The starting design is an 80-residue minibinder that lays its first strand alongside a strand of its target, a DUF3854 domain-containing protein from an unclassified Roseofilum. Every structure here, and every gain, loss or tie in binding, is computed rather than measured.

Target sequence: MTNNTPVTQEIVTIASHTSLANDGAAPILSDKDWLEQQLDGSGIKNPLLRKQFKVCSEGFTIEGVDIDGKPNRDSWQKRNRYPEKHLNKDGKPIKYITQKKKPGEEHGRYDAFLPVGKVRHYKALSEKHQPFFDTLSEDEQDEVTITSLGQFLLKYPSFPIIITEGAKKACCGLENGHIAISIPGCSMWHKSQSTELIPILDVLCVKGRPVYVALDSDFREKPEVKRDSRAISCPRGTRL

Starting binder sequence: GDDTFYLGRLYRVDVDGVTVVWVALMEDGEPLEDVFRRNEDGSYSLIPSEVVRLLAELYPELTEEQLEEAAREIVEEDAQ

Folding the sequences together gives this model.
Amino acid sequence: MTNNTPVTQEIVTIASHTSLANDGAAPILSDKDWLEQQLDGSGIKNPLLRKQFKVCSEGFTIEGVDIDGKPNRDSWQKRNRYPEKHLNKDGKPIKYITQKKKPGEEHGRYDAFLPVGKVRHYKALSEKHQPFFDTLSEDEQDEVTITSLGQFLLKYPSFPIIITEGAKKACCGLENGHIAISIPGCSMWHKSQSTELIPILDVLCVKGRPVYVALDSDFREKPEVKRDSRAISCPRGTRL
Amino acid sequence: GDDTFYLGRLYRVDVDGVTVVWVALMEDGEPLEDVFRRNEDGSYSLIPSEVVRLLAELYPELTEEQLEEAAREIVEEDAQ
């Protein structure tokens, strides 16, 4: 049985681009100040989004929410501040760590990062999509402003999403009026050793929803790019 | 690093219990595969027979009928 989907390129170690880790001597900042600098550099201003990133020793942890807006432990990741201290089997630095396999489980659990909050928390979202919101009745507009982003997406399956790599990029997308969701690694679209999409993607990638993808240059260096990116469609009017 | 971006679209079709996922990417705004026809307004449209051919390479376990169904649904979704 072949695994031919983009998400079946499982077990590709996410080799971070060393260029991002190699910008010269790192400033001697506390781990907290380093996290603040990372968030500022990504344009993440909303306090709710910033709270999804928590300082830890030599890095920070990241945790998204589920469809109902509750903490999603499976989306947990740690960003290593010093990836060069954490080499994979190929000698490449590990920038992000997902949960380890628990005793009795075949695989470590992971899921996509969905930003916290409700539609009302993100003015840029309402402004960017004003034609959509103008089609809703006043009662519908009031109702959707109090729902989580996940519940909003379930109610309106034609509303577009962007899939990116990295929680900071997803949050940056939201700051700019796009509902963006991140995968923990460029090949981690599906459950390990499975064709099933990871839970957040399985629920949200439904017929009728435009699902856009935005990946950076390190995507090119991975084997799955050559097998799964052979076909291209032009996204109509999508800008990130 | 390099500022090359891959922008694209994910298509999902479930055919007989198999989830067909295809991520169609543009490299810096240019199509990577010959599955597109360029329209007069400069946009791109999928060529159904070429999508079938590509999916056959990605999902060799599917029958031609299943591949044609998946491609048809993808082309319809792209046209929306």

Binder Thr4, Tyr6, Gly8 and Leu10 form backbone hydrogen bonds with target Ser217, Leu215, Val213 and Val211, respectively. Binder Leu7 rests on target Ala214, Arg9 on Pro210, and Leu10 on Trp189, Cys205 and Val211, while binder Arg12 forms a salt bridge with target Asp202. The binder's second strand adds Val21, Val23 and Leu25, which cover target Leu197 and Val213. Each step makes one or more substitutions in the best binder so far, called the incumbent.

Step 1. Rank V21Y against the incumbent: which is expected to bind more strongly?

Prediction: The incumbent. Binder Val21, on the second strand, sits against target Leu197. Tyrosine keeps that contact and reaches target Leu240, but the binder shifts. Although new contacts appear elsewhere, its Arg12 loses the salt bridge to target Asp202 and its Leu25 leaves target Val213. The ring may be too bulky to fit without disturbing its neighbours.

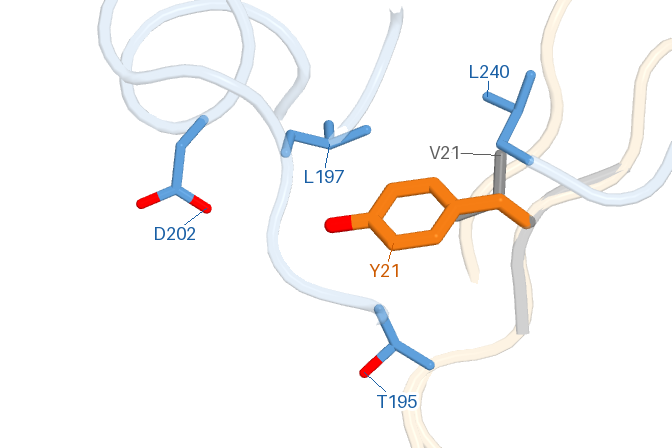
V21Y beside target Thr195, Leu197, Asp202 and Leu240, with the old side chain gray, the new one orange and target residues blue. Throughout, dashed lines are the polar contacts of just the one model drawn; the discussion ignores those that don't recur across predictions.

Step 2. Could E73Q weaken the interaction with the target?

Prediction: Unlikely; it should stay similar. Binder Glu73, in the second helix, only grazes target Lys207, and glutamine does the same. With no salt bridge to lose, removing the charge apparently costs little. The incumbent stays.

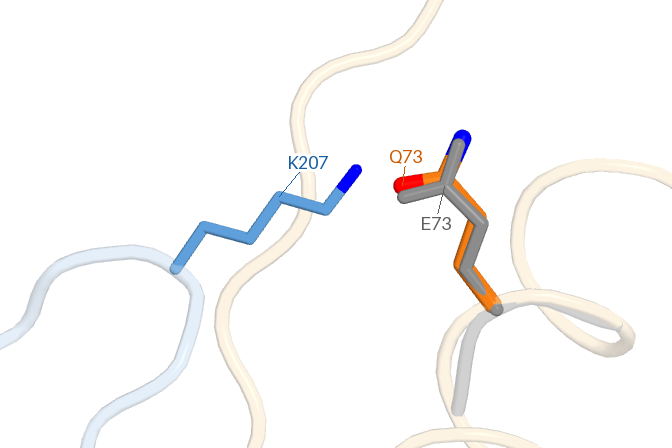
E73Q beside target Lys207.

Step 3. What's the binding verdict on G1D/E27R/D78G?

Prediction: Indifferent, with no real change. None of the original residues has a lasting contact with the target. Binder Asp1 now brushes target Ser217 and Arg220, Gly78 brushes target Met1 and Thr2, and Arg27 brings a like charge near target Arg220. These effects may be minor or may cancel, and none of the substitutions is kept.

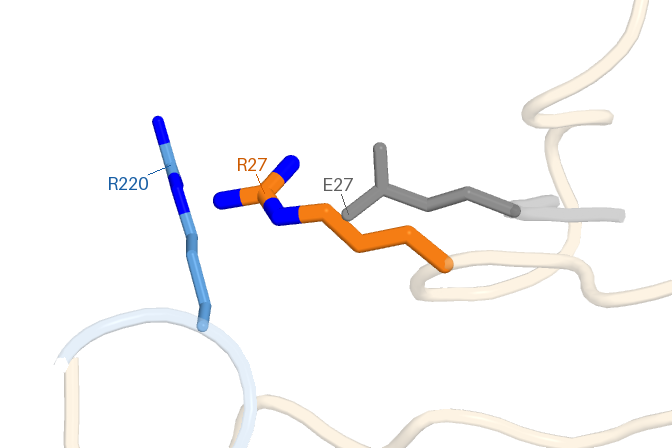
E27R beside target Arg220.

Step 4. Assume R9S is introduced. Is binding expected to drop?

Prediction: Yes, it is expected to drop. Binder Arg9, on the first strand, lies against target Pro210. Serine gives this up and, in a shifted pose, hydrogen-bonds to target Thr2. That bond seems a poor exchange for the packing that a long side chain provides.

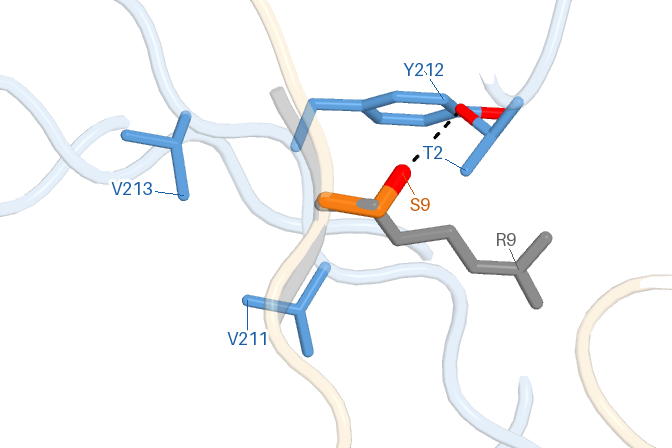
R9S with target Thr2, Val211, Tyr212 and Val213.

Step 5. Which should bind more strongly, A24S or the incumbent?

Prediction: The variant appears stronger, and it becomes the incumbent. Neither alanine nor serine at this second-strand position holds a contact with the target, so direct contacts do not explain the gain. The pose does shift. In the new incumbent, binder Arg9 lies against target Tyr212, and binder Glu27 and Glu33 form salt bridges with target Arg220 and Arg230, respectively.

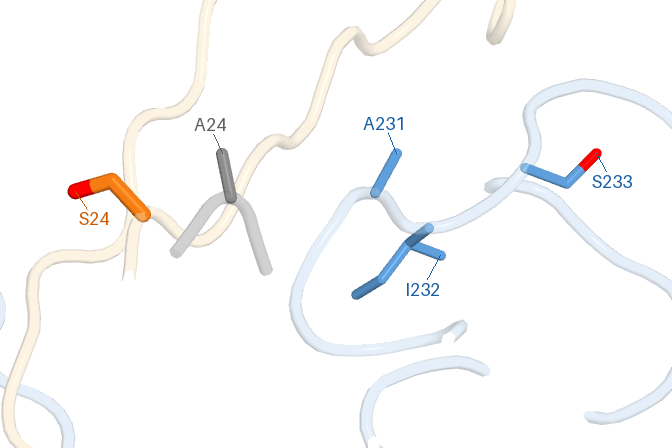
A24S with target Ala231, Ile232 and Ser233.

Step 6. Might L54F loosen the binder's hold?

Prediction: Probably not; binding should remain about the same. Binder Leu54, in the first helix, just reaches target Arg230. Phenylalanine settles against that arginine, as aromatic rings often do, and binder Leu7 picks up target Ile11. The extra contact brings no clear advantage, so leucine stays.

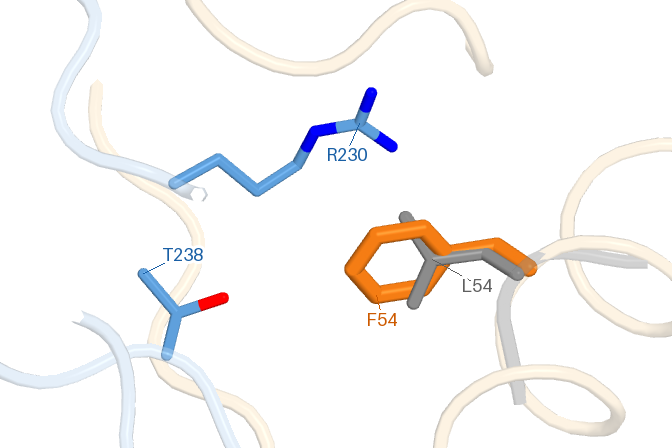
L54F with target Arg230 and Thr238.

Step 7. What's the verdict on T19S/E33L/Y59D?

Prediction: Unfavorable, with far weaker binding. In the incumbent, binder Thr19 grazes target Thr195, Glu33 pairs with target Arg230, and Tyr59, in a loop, has no regular target partner. The variant cannot be placed reliably on the target, so its contacts are unknown. Leucine cannot form a salt bridge, and replacing an aromatic ring with aspartate might unsettle the binder's fold, but no single substitution can be blamed.

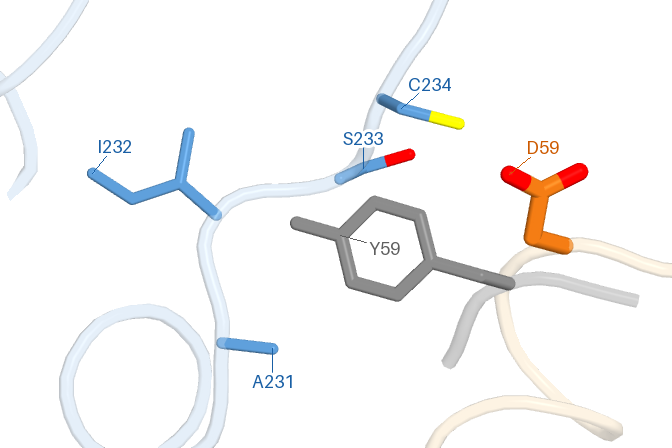
Y59D with target Ala231, Ile232, Ser233 and Cys234.

Step 8. Suppose L7D/S24L/E33N is introduced. Should binding fall?

Prediction: Yes, sharply. Beforehand, binder Leu7 rests on target Ala214, Glu33 pairs with target Arg230, and Ser24 has no stable target contact. Afterwards, no trustworthy pose emerges. Putting a charge against the target's nonpolar strand is a plausible cause, though the other two substitutions may contribute.

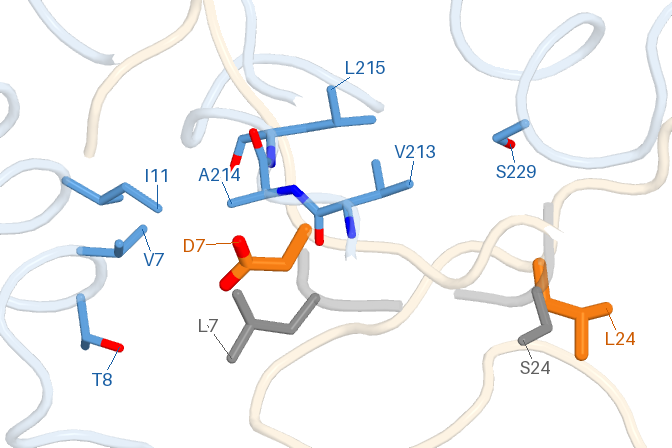
L7D and S24L with target Val7, Thr8, Ile11, Val213, Ala214, Leu215 and Ser229.

Step 9. Rank Y44S/L54Y/E77L against the incumbent: which should bind more strongly?

Prediction: The incumbent, by a wide margin. In the binder's helices, position 54 loses its light touch on target Arg230, and position 77 its light touch on target Val206, Gly208 and Arg209. Binder Ser44, on the fourth strand, now grazes target Met1. Such small changes hardly explain so large a loss; removing Tyr44 might disturb the binder's own packing.

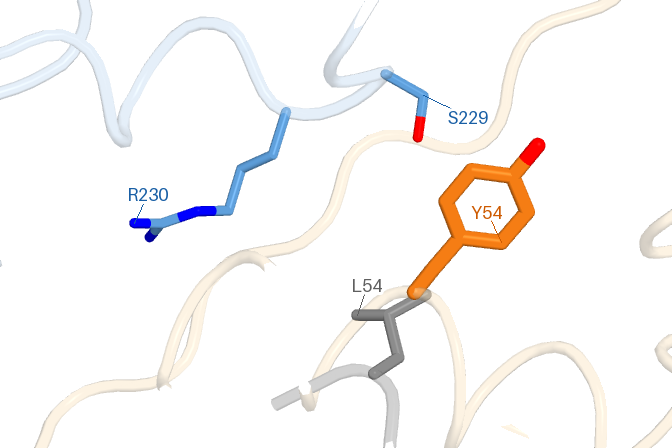
L54Y with target Ser229 and Arg230.

Step 10. Could E27L weaken the interaction?

Prediction: Unlikely; it should stay similar, leaving the incumbent in place. Binder Glu27, on the second strand, forms a salt bridge with target Arg220, whereas leucine merely brushes target Ser217. Binder Tyr6 also loses its hydrogen bond to that arginine, while Thr4 gains a backbone hydrogen bond to target Ser217. The salt bridge seems dispensable, or its loss is offset.

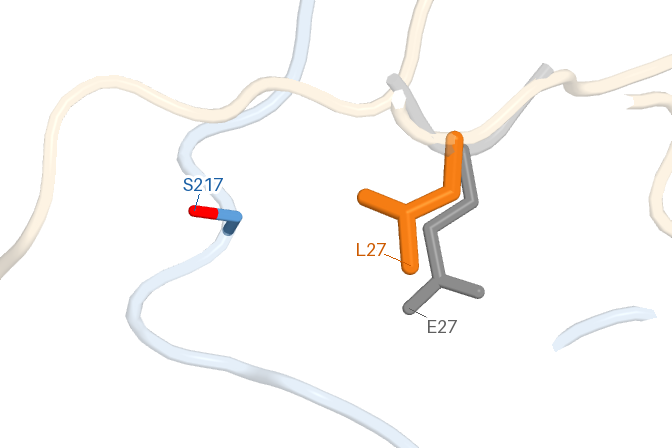
E27L beside target Ser217.

Step 11. What's the binding verdict on F5Q?

Prediction: Unfavorable, with much weaker binding. Binder Phe5, in the loop before the first strand, lightly touches target Leu215. Glutamine holds no target contact, and binder Arg9 slips off target Tyr212 as the pose moves. These modest losses do not fully account for the size of the drop.

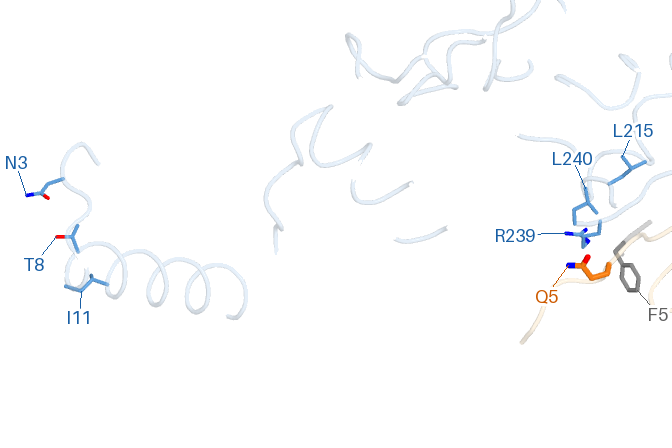
F5Q with target Asn3, Thr8, Ile11, Leu215, Arg239 and Leu240.

Step 12. Assume R9F is introduced. Is binding expected to drop?

Prediction: Yes, it should drop. Binder Arg9 lies against target Tyr212, and phenylalanine keeps that partner while adding target Met1, Pro210 and Val211. However, the pose shifts and binder Tyr6 loses its hydrogen bond to target Arg220. Since serine also fares worse, arginine's combination of length, flexibility and charge may matter more than the amount of surface covered.

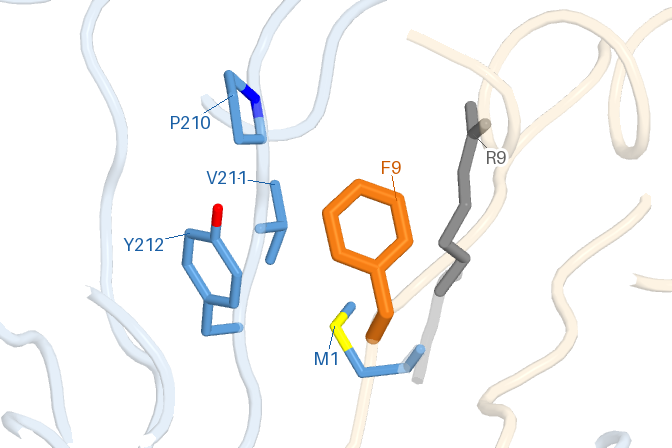
R9F with target Met1, Pro210, Val211 and Tyr212.

Step 13. Between F5S and the incumbent, which should bind more strongly?

Prediction: Neither; they look equivalent, and binder Phe5 stays. Like glutamine, serine loses the light touch on target Leu215. This time, though, binder Leu7 gains target Ile11 and binder Val23 gains target Leu240. Losing the ring therefore cannot alone explain step 11; the difference may lie in how each variant settles.

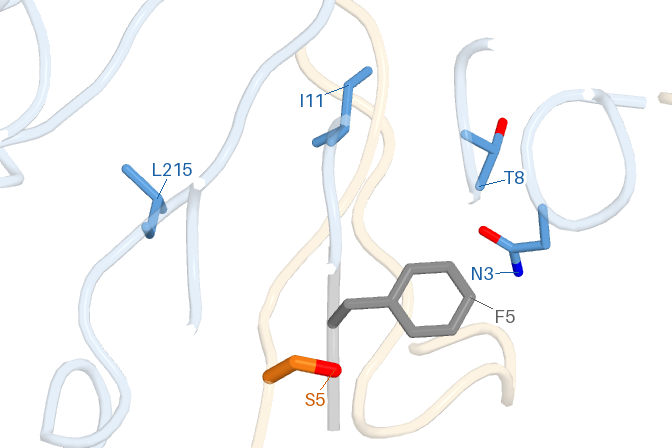
F5S with target Asn3, Thr8, Ile11 and Leu215.

Step 14. Could G8L/R9M/L58F weaken the interaction with the target?

Prediction: Yes, it likely weakens it greatly. In the incumbent, binder Gly8 pairs backbone to backbone with target Val213, Arg9 rests on target Tyr212, and Leu58 grazes target Arg230. The variant has no dependable placement. A leucine in place of glycine could crowd the paired strands apart, but that substitution is not tested alone, and other replacements of Arg9 are already unfavorable.

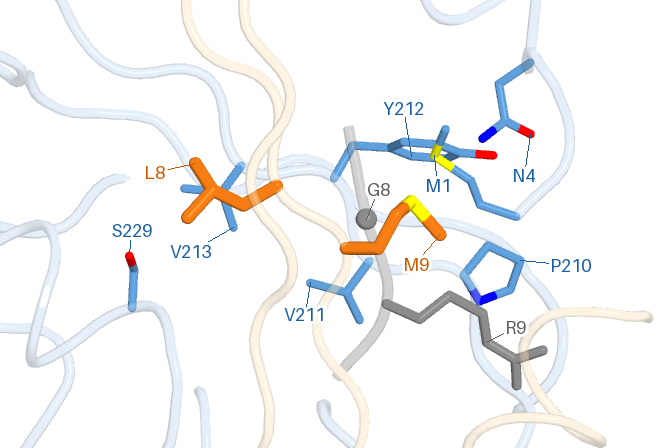
G8L and R9M with target Met1, Asn4, Pro210, Val211, Tyr212, Val213 and Ser229.

Step 15. What's the verdict on Y6I/E33Q/L58K?

Prediction: Favorable, with stronger binding, and all three are carried forward. Binder Tyr6 lies against target Phe219 and Arg220 and hydrogen-bonds to the latter. Isoleucine instead rests on target Ser217, keeping the backbone bond to target Leu215. Binder Gln33 gives up the salt bridge to target Arg230, and Lys58, in the first helix, loses leucine's faint contact with that arginine.

As the pose shifts, binder Arg9 leaves target Tyr212, but Thr4 gains a backbone hydrogen bond to target Ser217, Leu25 meets target Leu240, and Tyr59 meets target Thr195. Isoleucine's branched side chain favors strand geometry and may steady the pairing, although the credit belongs to the set.

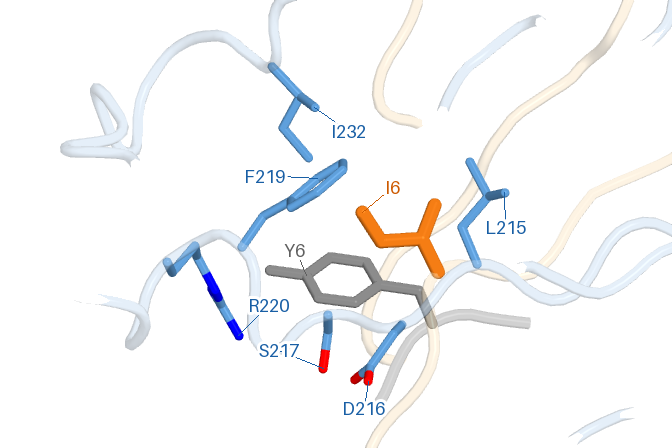
Y6I with target Leu215, Asp216, Ser217, Phe219, Arg220 and Ile232.

Step 16. Suppose V18K is introduced. Should binding fall?

Prediction: No, it should rise, and the variant becomes the incumbent. Neither valine nor lysine at this second-strand position stays in contact with the target. The pose holds, with binder Lys58 gaining packing against target His190 and binder Arg12 losing it against target Leu197. Any benefit appears indirect, and the contacts leave its cause open.

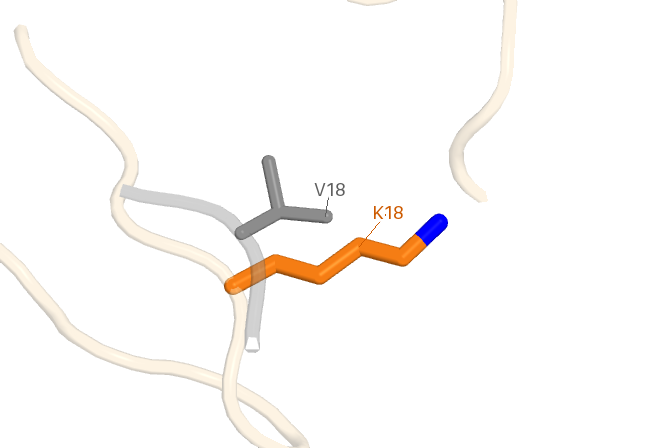
V18K, with no target residue near enough to be drawn.

Step 17. Rank E40P/V52A/L54F against the incumbent: which is expected to bind more strongly?

Prediction: The incumbent. Binder positions 40, in a loop, and 52, in the first helix, have no lasting target contact before or after. Phe54 newly lies against target Arg230 and Ala231. Meanwhile binder Leu10 loses target Trp189, and target His190 loses both its packing with binder Val21 and its hydrogen bond from binder Lys58. The trade looks unfavorable, but this step alone cannot say which substitution causes it.

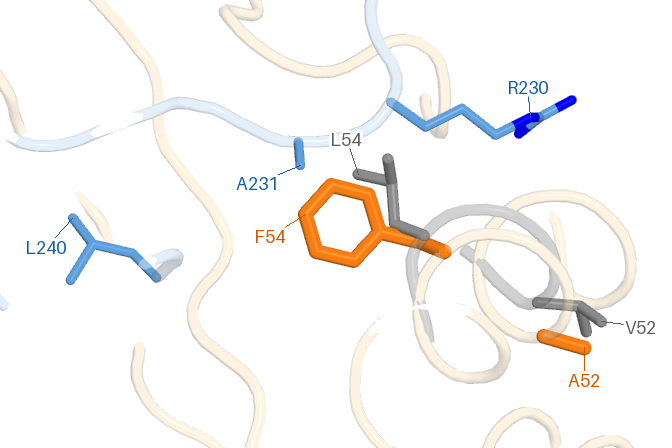
L54F and V52A with target Arg230, Ala231 and Leu240.

Step 18. Could L54F alone weaken the present incumbent's interaction?

Prediction: Yes, it likely weakens it. Binder Leu54 has no regular target partner, and phenylalanine again reaches target Arg230 and Ala231. Packing is lost between binder Ile6 and target Leu215, Leu25 and target Leu240, and Lys58 and target His190. L54F could thus account for the loss in step 17. Because it is neutral in step 6, its cost seems to depend on the surrounding design.

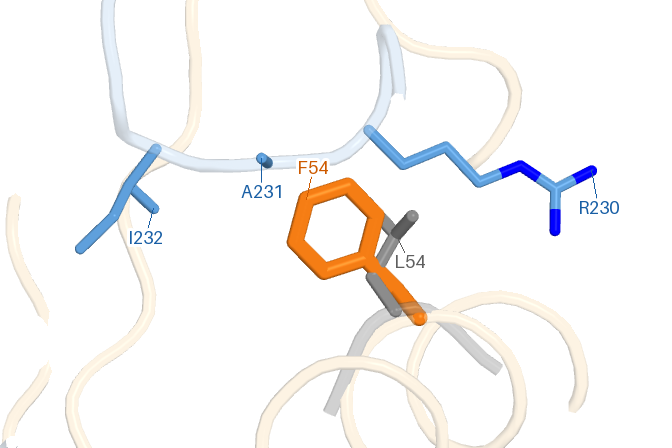
L54F with target Arg230, Ala231 and Ile232.

The best design overall carries Y6I/V18K/A24S/E33Q/L58K. It is predicted to bind far better than the starting design, and its interface is modelled with confidence.

Final binder sequence: GDDTFILGRLYRVDVDGKTVVWVSLMEDGEPLQDVFRRNEDGSYSLIPSEVVRLLAEKYPELTEEQLEEAAREIVEEDAQ

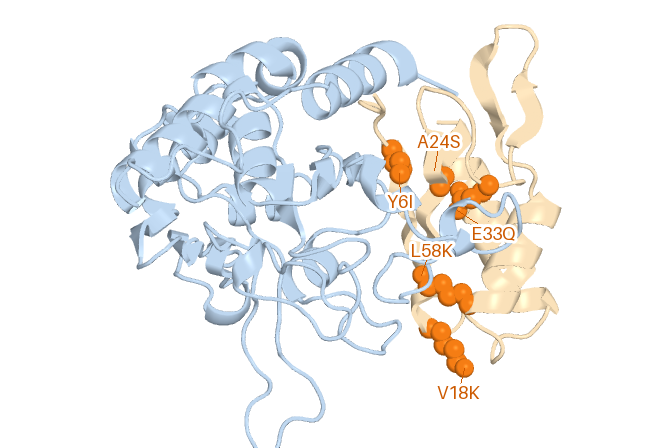
The whole final complex, with the target pale blue, the binder pale orange and the side chains that differ from the start as orange spheres.

The predictions favor a binder that pairs a strand with the target's, using the backbones of binder positions 6, 8 and 10 against target Leu215, Val213 and Val211. Nonpolar side chains flank Gly8: binder Ile6 covers target Leu215, Ser217 and Phe219, Leu7 covers target Ile11, Val12 and Ala214, and Leu10 covers target Trp189, Cys205 and Val211. Arginine suits binder position 9, against target Pro210, and position 12, where it pairs with target Asp202.

On the binder's second strand, the favored design uses aliphatic residues, with Val21 on target His190 and Leu197, Val23 on target Trp189 and Leu25 on target Leu240. Around these, binder Asp2 and Glu57 form salt bridges with target Arg220 and Arg239, and binder Lys58 hydrogen-bonds to target His190, though these contacts are not tested individually. Binder Ser24 and Lys18 are favored without any steady target contact.

The predictions argue against tyrosine at binder position 21, serine or phenylalanine at 9, glutamine at 5 and, in the final setting, phenylalanine at 54. A charge at 7 and bulk at 8 are suspect too, on the weaker evidence of combined substitutions. Above all, they disfavor a larger side chain whose new contacts come at the expense of those along the binder's first two strands.